# A nanobody against a DUF427 domain-containing protein

Target, a DUF427 domain-containing protein from Dikarya: MSCATAKIGKTVLAKTDQWECVEGNVYFPRSSLQDSTGAFSLVKCDASTHCPWKGKASYYDIVIAETETVISEAAWYYEEPYKAAQNIKDYIAFYKNKVDVVVVVE

Starting nanobody: QVQLVESGGGLVRTGGSLRLSCAASGSLASIRPIKWYRQAPGLQREWIATILRTRPPMYASSVEGRFTGSRENEETVYLYLNNLEPEDTAVYYCEVSDLELGVDYWGQGTQVTVSS

Modelled complex:
């Protein structure tokens, strides 16, 4: 079974068997966020970037509840992507140097 | 060792408000977040809020905008329950985790009952 998981230490941020892969980044549907346990929160920050074909990316800091550790600008999403990137609208991607992203393909 | 005591529950009409408190004794409470959970009859315990030490509280979507957490001091936190609905009827618990021992400490709970 194929599965994509995003983690920081023991804290699972997202887990799904359906994701999008774009330019080597794993995009998780929001329904896959494991945010109903209070282990972490995604806090929108002021950072943004622009991609000519995807659109404007918005960013989150990640707060780990138990340690109150903040991983700055660790995730991004496209709220209003251009036509070519509609498949990742509102999906969340994580920087692999800040978040442990693992994909298992069967 | 950590002891947790919840208080402030009671009977209130729909639309009413209550303030719950959690008094946590022991050194762990001063260095860890204090979490609020609730359990309605026949349901699993549900996380509803985390009162962080240095950052704004975190809330479950089911209560965000209606419940507000605050920290009085290192050992006491509050949870303000506003615009209560019958679905908020539950026993409310606070909890603190000992990450080194892998143990969770819970209070005995305080009953909140919301009548229509």
């Amino acid at each position: 079974m194929s599965c994509a998981t995003a983690k920081i230490g023991k804290t699972v941020l997202a887990k799904t068997d359906q994701w999008e892969c774009v330019e080597g980044n794993v995009y998780f549907p929001r329904s896959s966020l494991q945010d109903s346990t209070g282990a972490f929160s995604l806090v929108k920050c002021d950072a943004s970037t622009h991609c000519p074909w995807k659109g404007k990316a918005s960013y989150y800091d990640i707060v780990i509840a138990e340690t109150e550790t903040v991983i700055s600008e660790a995730a991004w999403y496209y709220e209003e992507p251009y036509k070519a990137a509609q498949n990742i609208k509102d999906y969340i991607a994580f920087y692999k140097n800040k978040v442990d992203v693992v994909v298992v393909v069967e | 060792q950590v002891q947790l005591v919840e208080s402030g529950g009671g009977l209130v009409r729909t639309g009413g408000s209550l303030r719950l408190s959690c008094a946590a004794s022991g050194s762990l409470a001063s260095i860890r977040p204090i979490k609020w959970y609730r359990q309605a009859p026949g349901l699993q315990r549900e996380w509803i809020a985390t009162i962080l030490r240095t950052r704004p509280p975190m809330y479950a979507s089911s209560v965000e905008g209606r419940f507000t957490g605050s920290r009085e001091n290192e050992e006491t936190v509050y949870l303000y329950l506003n615009n209560l609905e019958p679905e908020d009827t539950a026993v409310y618990y606070c909890e603190v985790s000992d990450l080194e021992l892998g143990v969770d400490y819970w209070g005995q709970g305080t009953q909140v009952t919301v009548s229509s």

The target site comprised a loop (D35 to A39), strand residues (F40, S41, V63 and E68 to V70) and the helical pair A65 and E66. The nanobody met it mainly through CDR2, with help from CDR1, CDR3 and framework W47. Numbering runs sequentially along each chain, not by an antibody scheme.

Nothing was measured in the laboratory: the structures were predicted, and each effect was judged from a computed rating of the interface. All replacements were in the nanobody, and each mutant was built on and compared with the template, the leading design at that point.

## Around the target helix and loop

The first mutant combined R32I and L99F. R32 in CDR1 had grazed target E66, while L99 in CDR3 rested against it. Predicted binding was reduced, and the template stayed. The mutant could not be placed reliably, so neither replacement could be singled out.

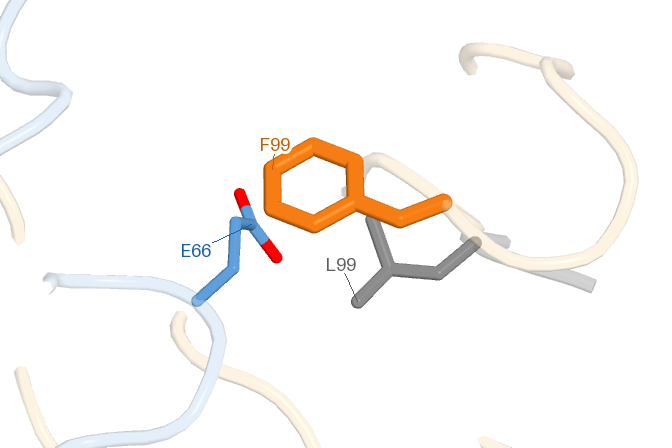
L99F is overlaid on the earlier pose near target E66, with the old side chain gray, the new one orange and target residues blue. The close-ups each come from a single predicted structure, whose polar contacts are dashed; some don't hold up in repeat predictions, and the text doesn't count them.

Next came K35R, T50I and R55H. K35 had formed a salt bridge with target E66, T50 lay just within reach of G38 and A65, and R55 leaned on V63 and V70. Computed binding went down sharply, leaving no dependable pose. The bulkier R35 or I50 may have crowded the interface.

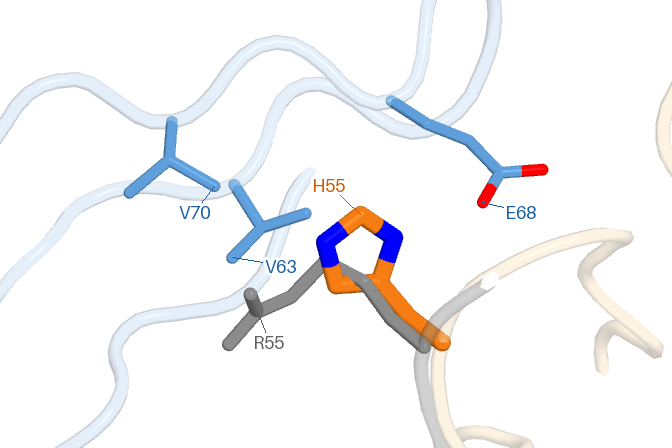
R55H is shown with target V63, E68 and V70.

P33L changed a CDR1 proline that lay against target E66. Predicted binding improved, and this mutant became the template. L33 reached both A65 and E66. K35 traded its salt bridge for a hydrogen bond to the target's T37 backbone, T50 gained one to the G38 backbone, and R55 now touched E68. The benefit may have come from this wider resettling as much as from the leucine.

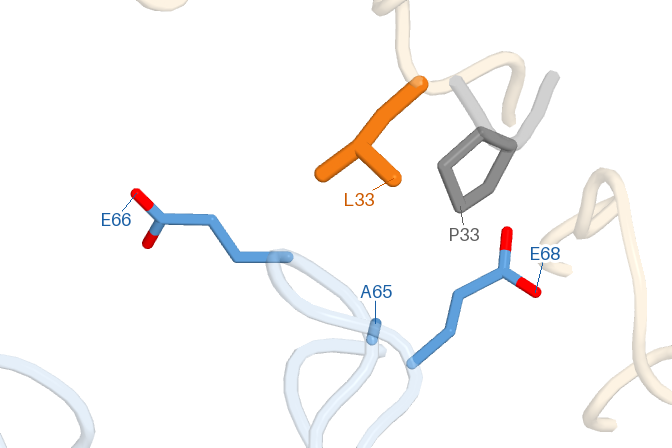
P33L is shown with target A65, E66 and E68.

## CDR2 and the target strand

L52M and R55L were tried together. L52 had touched target A65 and E68, while R55 lay along E68 and V70 and bonded to E68 through its backbone. Computed binding went up, and both replacements were kept. The new residues had the same partners, so the contacts did not explain the gain.

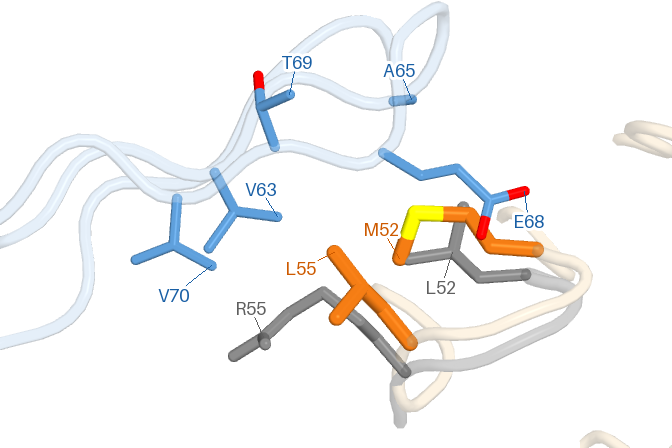
R55L and L52M appear with target V63, A65, E68, T69 and V70.

The following mutant carried R32S, K35S and L55R. In the template, R32 and K35 hydrogen-bonded to the target backbone at E66 and T37 respectively, and L55 covered E68 and V70. Predicted binding was greatly reduced. R55 lay against V63 and E68, but S32 only brushed the target, S35 had no stable partner, and T50 lost its bond to G38. Serine was probably too short to do the lysine's job, although this was not tested alone.

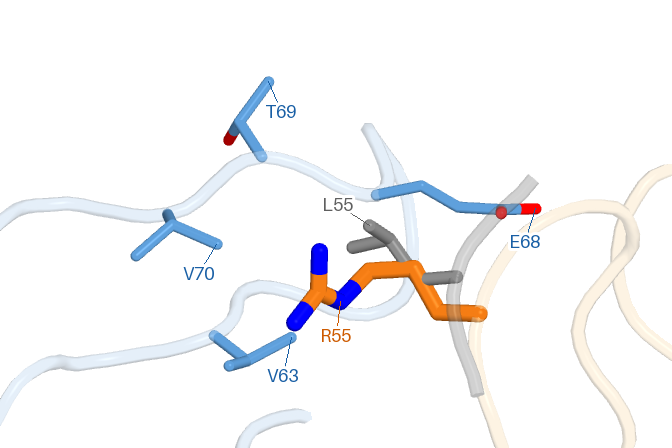
L55R is shown with target V63, E68, T69 and V70.

R32K and L55I were milder replacements of the arginine bonded to target E66 and the leucine beside E68 and V70. Computed binding went down. K32 made only glancing contacts, and I55 kept its packing against E68 but lost V70 and the backbone hydrogen bond. Isoleucine branches close to the main chain, which may have suited this loop poorly.

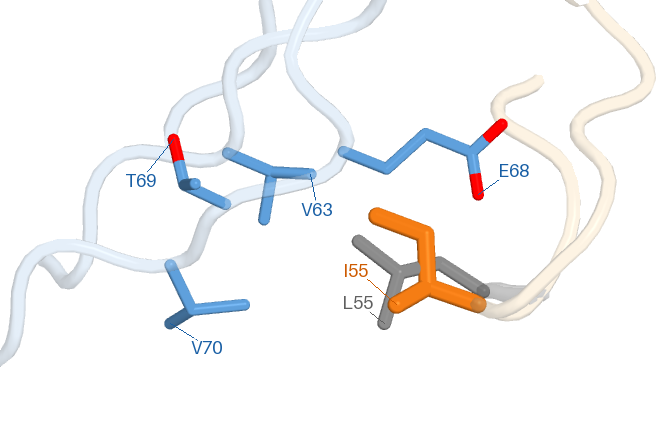
L55I is shown with target V63, E68, T69 and V70.

## The F40 patch and neighboring V63

R32G and L55R altered the same two residues, this time with M58F, where methionine had spanned target F40, S41, V63 and A65. Predicted binding improved, giving a new template. G32 made no lasting contact, so a bond from this position was evidently dispensable. R55 touched E68 and V70 and hydrogen-bonded to the E68 backbone. F58 exchanged V63 for G38, and its flat ring may have fitted well over a glycine, which has no side chain to obstruct it.

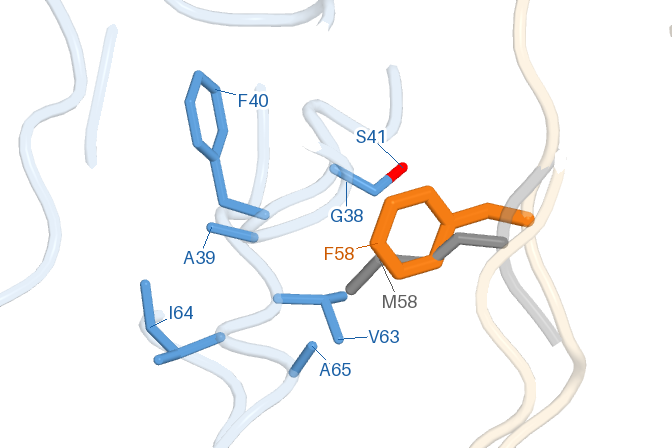
M58F is shown with target G38, A39, F40, S41, V63, I64 and A65.

T50S, M52H and T54H all fell in CDR2. T50 had bonded to the target's G38 backbone, M52 touched V63, A65 and E68, and T54 bonded to E68 through both backbone and side chain. Predicted binding dropped steeply, and no trustworthy complex emerged. Rigid, polar histidines may have disturbed both the nonpolar packing and the hold on E68.

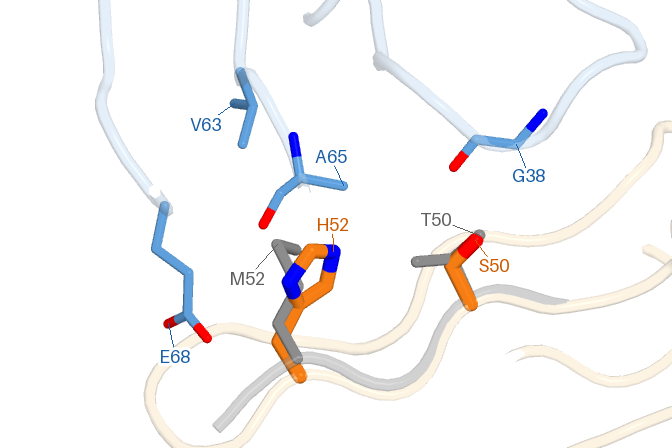
M52H and T50S are overlaid on the earlier pose with target G38, V63, A65 and E68.

F58M, alone, removed the ring that covered target G38, F40, S41 and A65. Computed binding went down. Methionine regained V63 but gave up G38, while M52 lost V63 and R55 lost its bond to the E68 backbone. This isolated a preference for phenylalanine at 58, perhaps because the ring also helped seat the rest of CDR2.

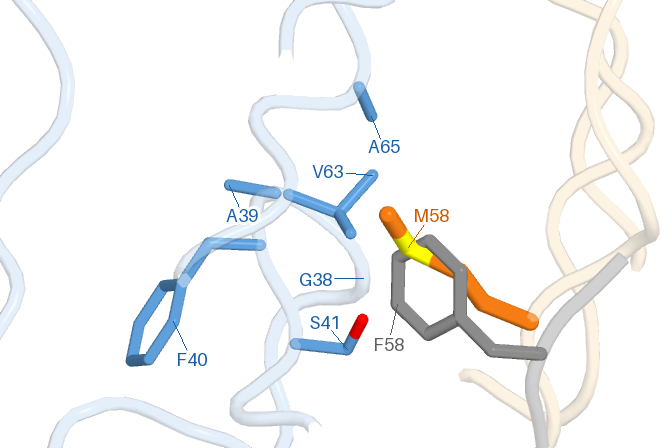
F58M is shown with target G38, A39, F40, S41, V63 and A65.

Another single replacement, M52F, put a ring where methionine met target V63, A65 and E68. Predicted binding was severely reduced, with no credible pose. Leucine and methionine had both been accommodated here, suggesting room for an aliphatic chain but not for a broad, stiff ring.

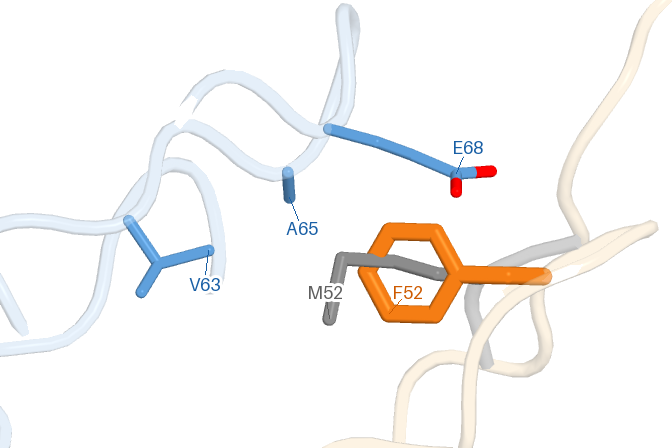
M52F is shown with target V63, A65 and E68.

## Position 55 and the contacts at E66

K35I, R55N and L99H came as a set. K35 had bonded to the target's T37 backbone, R55 lay along E68 and V70, and L99 only skimmed E66. Computed binding went down by a wide margin. H99 settled against E66 and N55 hydrogen-bonded to E68, but N55 missed V70 and I35 found no steady partner. F58 shifted from G38 to V63, which M52 lost. Isoleucine's side chain cannot hydrogen-bond, so the missing link to T37 was one plausible cause.

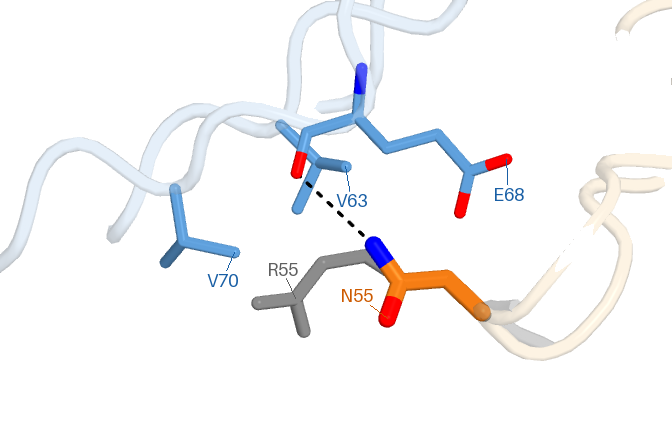
R55N is shown with target V63, E68 and V70.

L33P, R55L and L99V followed. L33 had rested on target A65, R55 on E68 and V70, and L99 at the fringe of E66. Predicted binding improved, and all three entered the template. P33 still met A65, V99 sat against E66, and L55 gave up the arginine's hydrogen bond but covered E68, T69 and V70. Broader packing may have helped, though no replacement was isolated. The earlier gain from leucine at 33 did not make it indispensable.

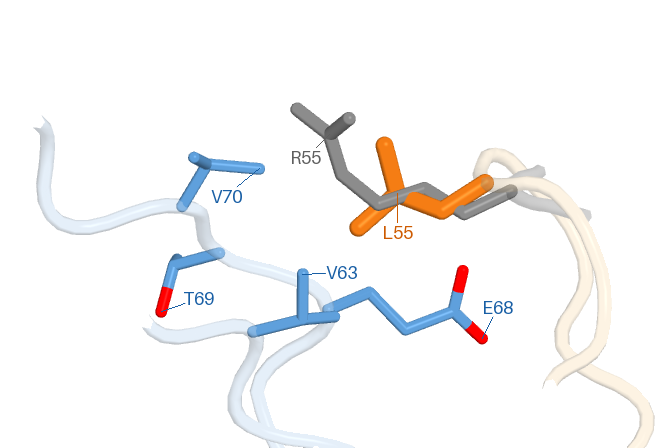
R55L is shown with target V63, E68, T69 and V70.

L55H changed only the leucine lying across target E68, T69 and V70. Predicted binding was reduced. H55 touched V63 and E68, with a backbone hydrogen bond to the latter, but left T69 and V70. M52 lost V63, and F58 again moved from G38 to V63. New contacts from P33 to target E66 and from the V99 backbone to target K10 did not compensate. Covering the strand out to V70 apparently mattered more than extra hydrogen bonds.

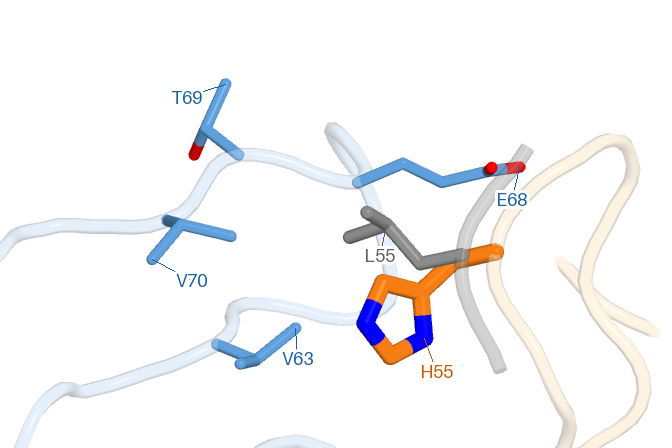
L55H is shown with target V63, E68, T69 and V70.

## Across the interface, from T37 to E68

K35Q and F58K replaced the lysine bonded to target T37 and the ring over G38, F40, S41 and A65. Computed binding fell heavily, and the pose became uncertain. Glutamine was shorter and uncharged, while K58 would have put a charge on a largely nonpolar patch. Either could have been responsible.

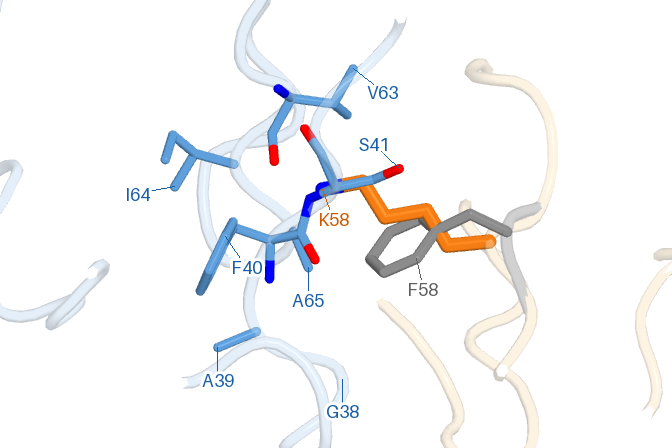
F58K is overlaid on the earlier pose with target G38, A39, F40, S41, V63, I64 and A65.

M52F was then combined with R53Q and T54A. M52 had touched target V63, A65 and E68, while R53 formed a salt bridge with E68 and T54 hydrogen-bonded to it. Predicted binding was much reduced, without a reliable placement. Glutamine lacked the charge and alanine the hydroxyl, but M52F had been very damaging alone, so their cost remained unknown.

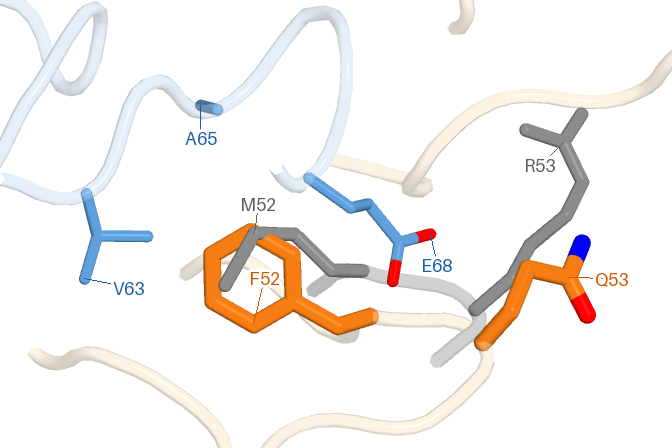
M52F and R53Q appear with target V63, A65 and E68.

K35Y, R53Y and L55I affected the bond to target T37, the salt bridge to E68 and the packing from E68 to V70, respectively. Computed binding went far down, and the model found no convincing arrangement. Losing two positive charges against this acidic site, while adding two bulky rings, was a possible explanation.

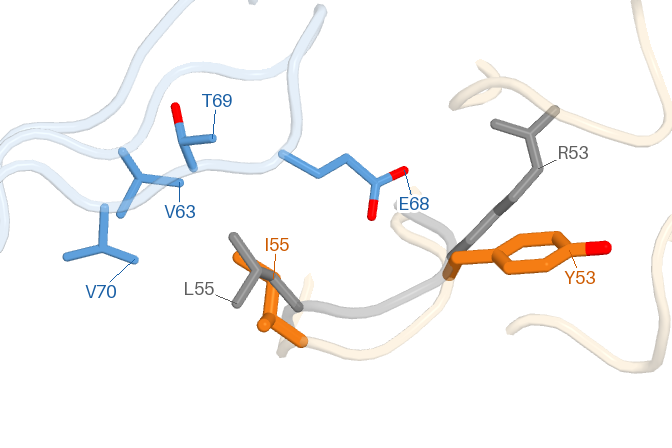
L55I and R53Y are overlaid on the earlier pose with target V63, E68, T69 and V70.

P33H, M52R and L55V replaced the proline on target A65, the methionine on V63, A65 and E68, and the leucine on E68 to V70. Predicted binding suffered a large loss, again without a dependable pose. H33 and R52 may have been too large or polar beside A65, and V55 too short to span the strand.

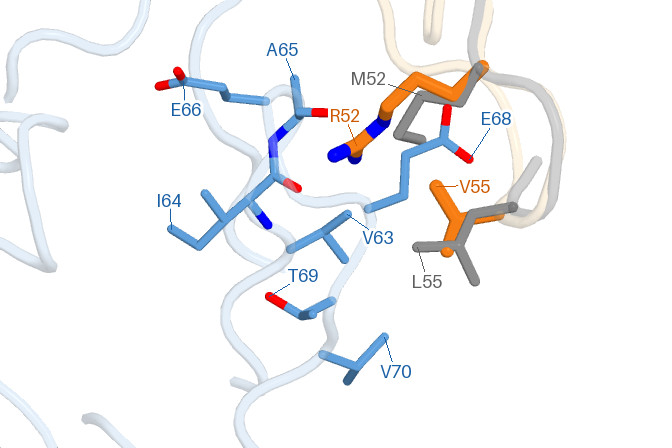
M52R and L55V are overlaid on the earlier pose with target V63, I64, A65, E66, E68, T69 and V70.

## The resulting interface

The best design overall was the template produced by L33P, R55L and L99V. It differed from the start by R32G, L52M, R55L, M58F and L99V, with greatly improved predicted binding and a confidently modelled interface.

Final nanobody: QVQLVESGGGLVRTGGSLRLSCAASGSLASIGPIKWYRQAPGLQREWIATIMRTLPPFYASSVEGRFTGSRENEETVYLYLNNLEPEDTAVYYCEVSDVELGVDYWGQGTQVTVSS

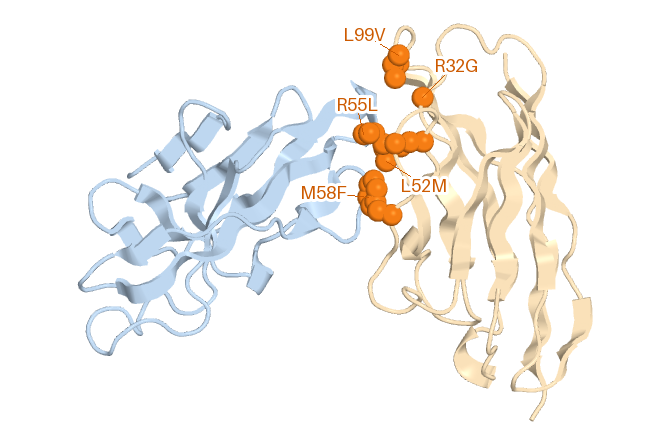
The final complex shows the target in pale blue and the nanobody in pale orange, with side chains that differ from the start as orange spheres.

Against this target, the predictions favored shaped nonpolar contacts in CDR2: an aliphatic chain such as methionine at 52 against target V63 and A65, leucine at 55 along E68 to V70, and phenylalanine at 58 over G38, F40, S41 and A65. Nanobody P33 and V99 met the target helix, and W47, never varied, covered S36 to G38. Position 32 needed no side chain.

The favored designs also kept their polar anchors: nanobody K35 and T50 bonded to the backbone of the target loop, and R53 and T54 held target E68. Every mutant that altered one of these had much lower predicted binding, though always alongside other replacements. The clearest things to avoid, each disfavored as a single replacement, were phenylalanine at 52, histidine in place of leucine at 55, and methionine in place of the ring at 58.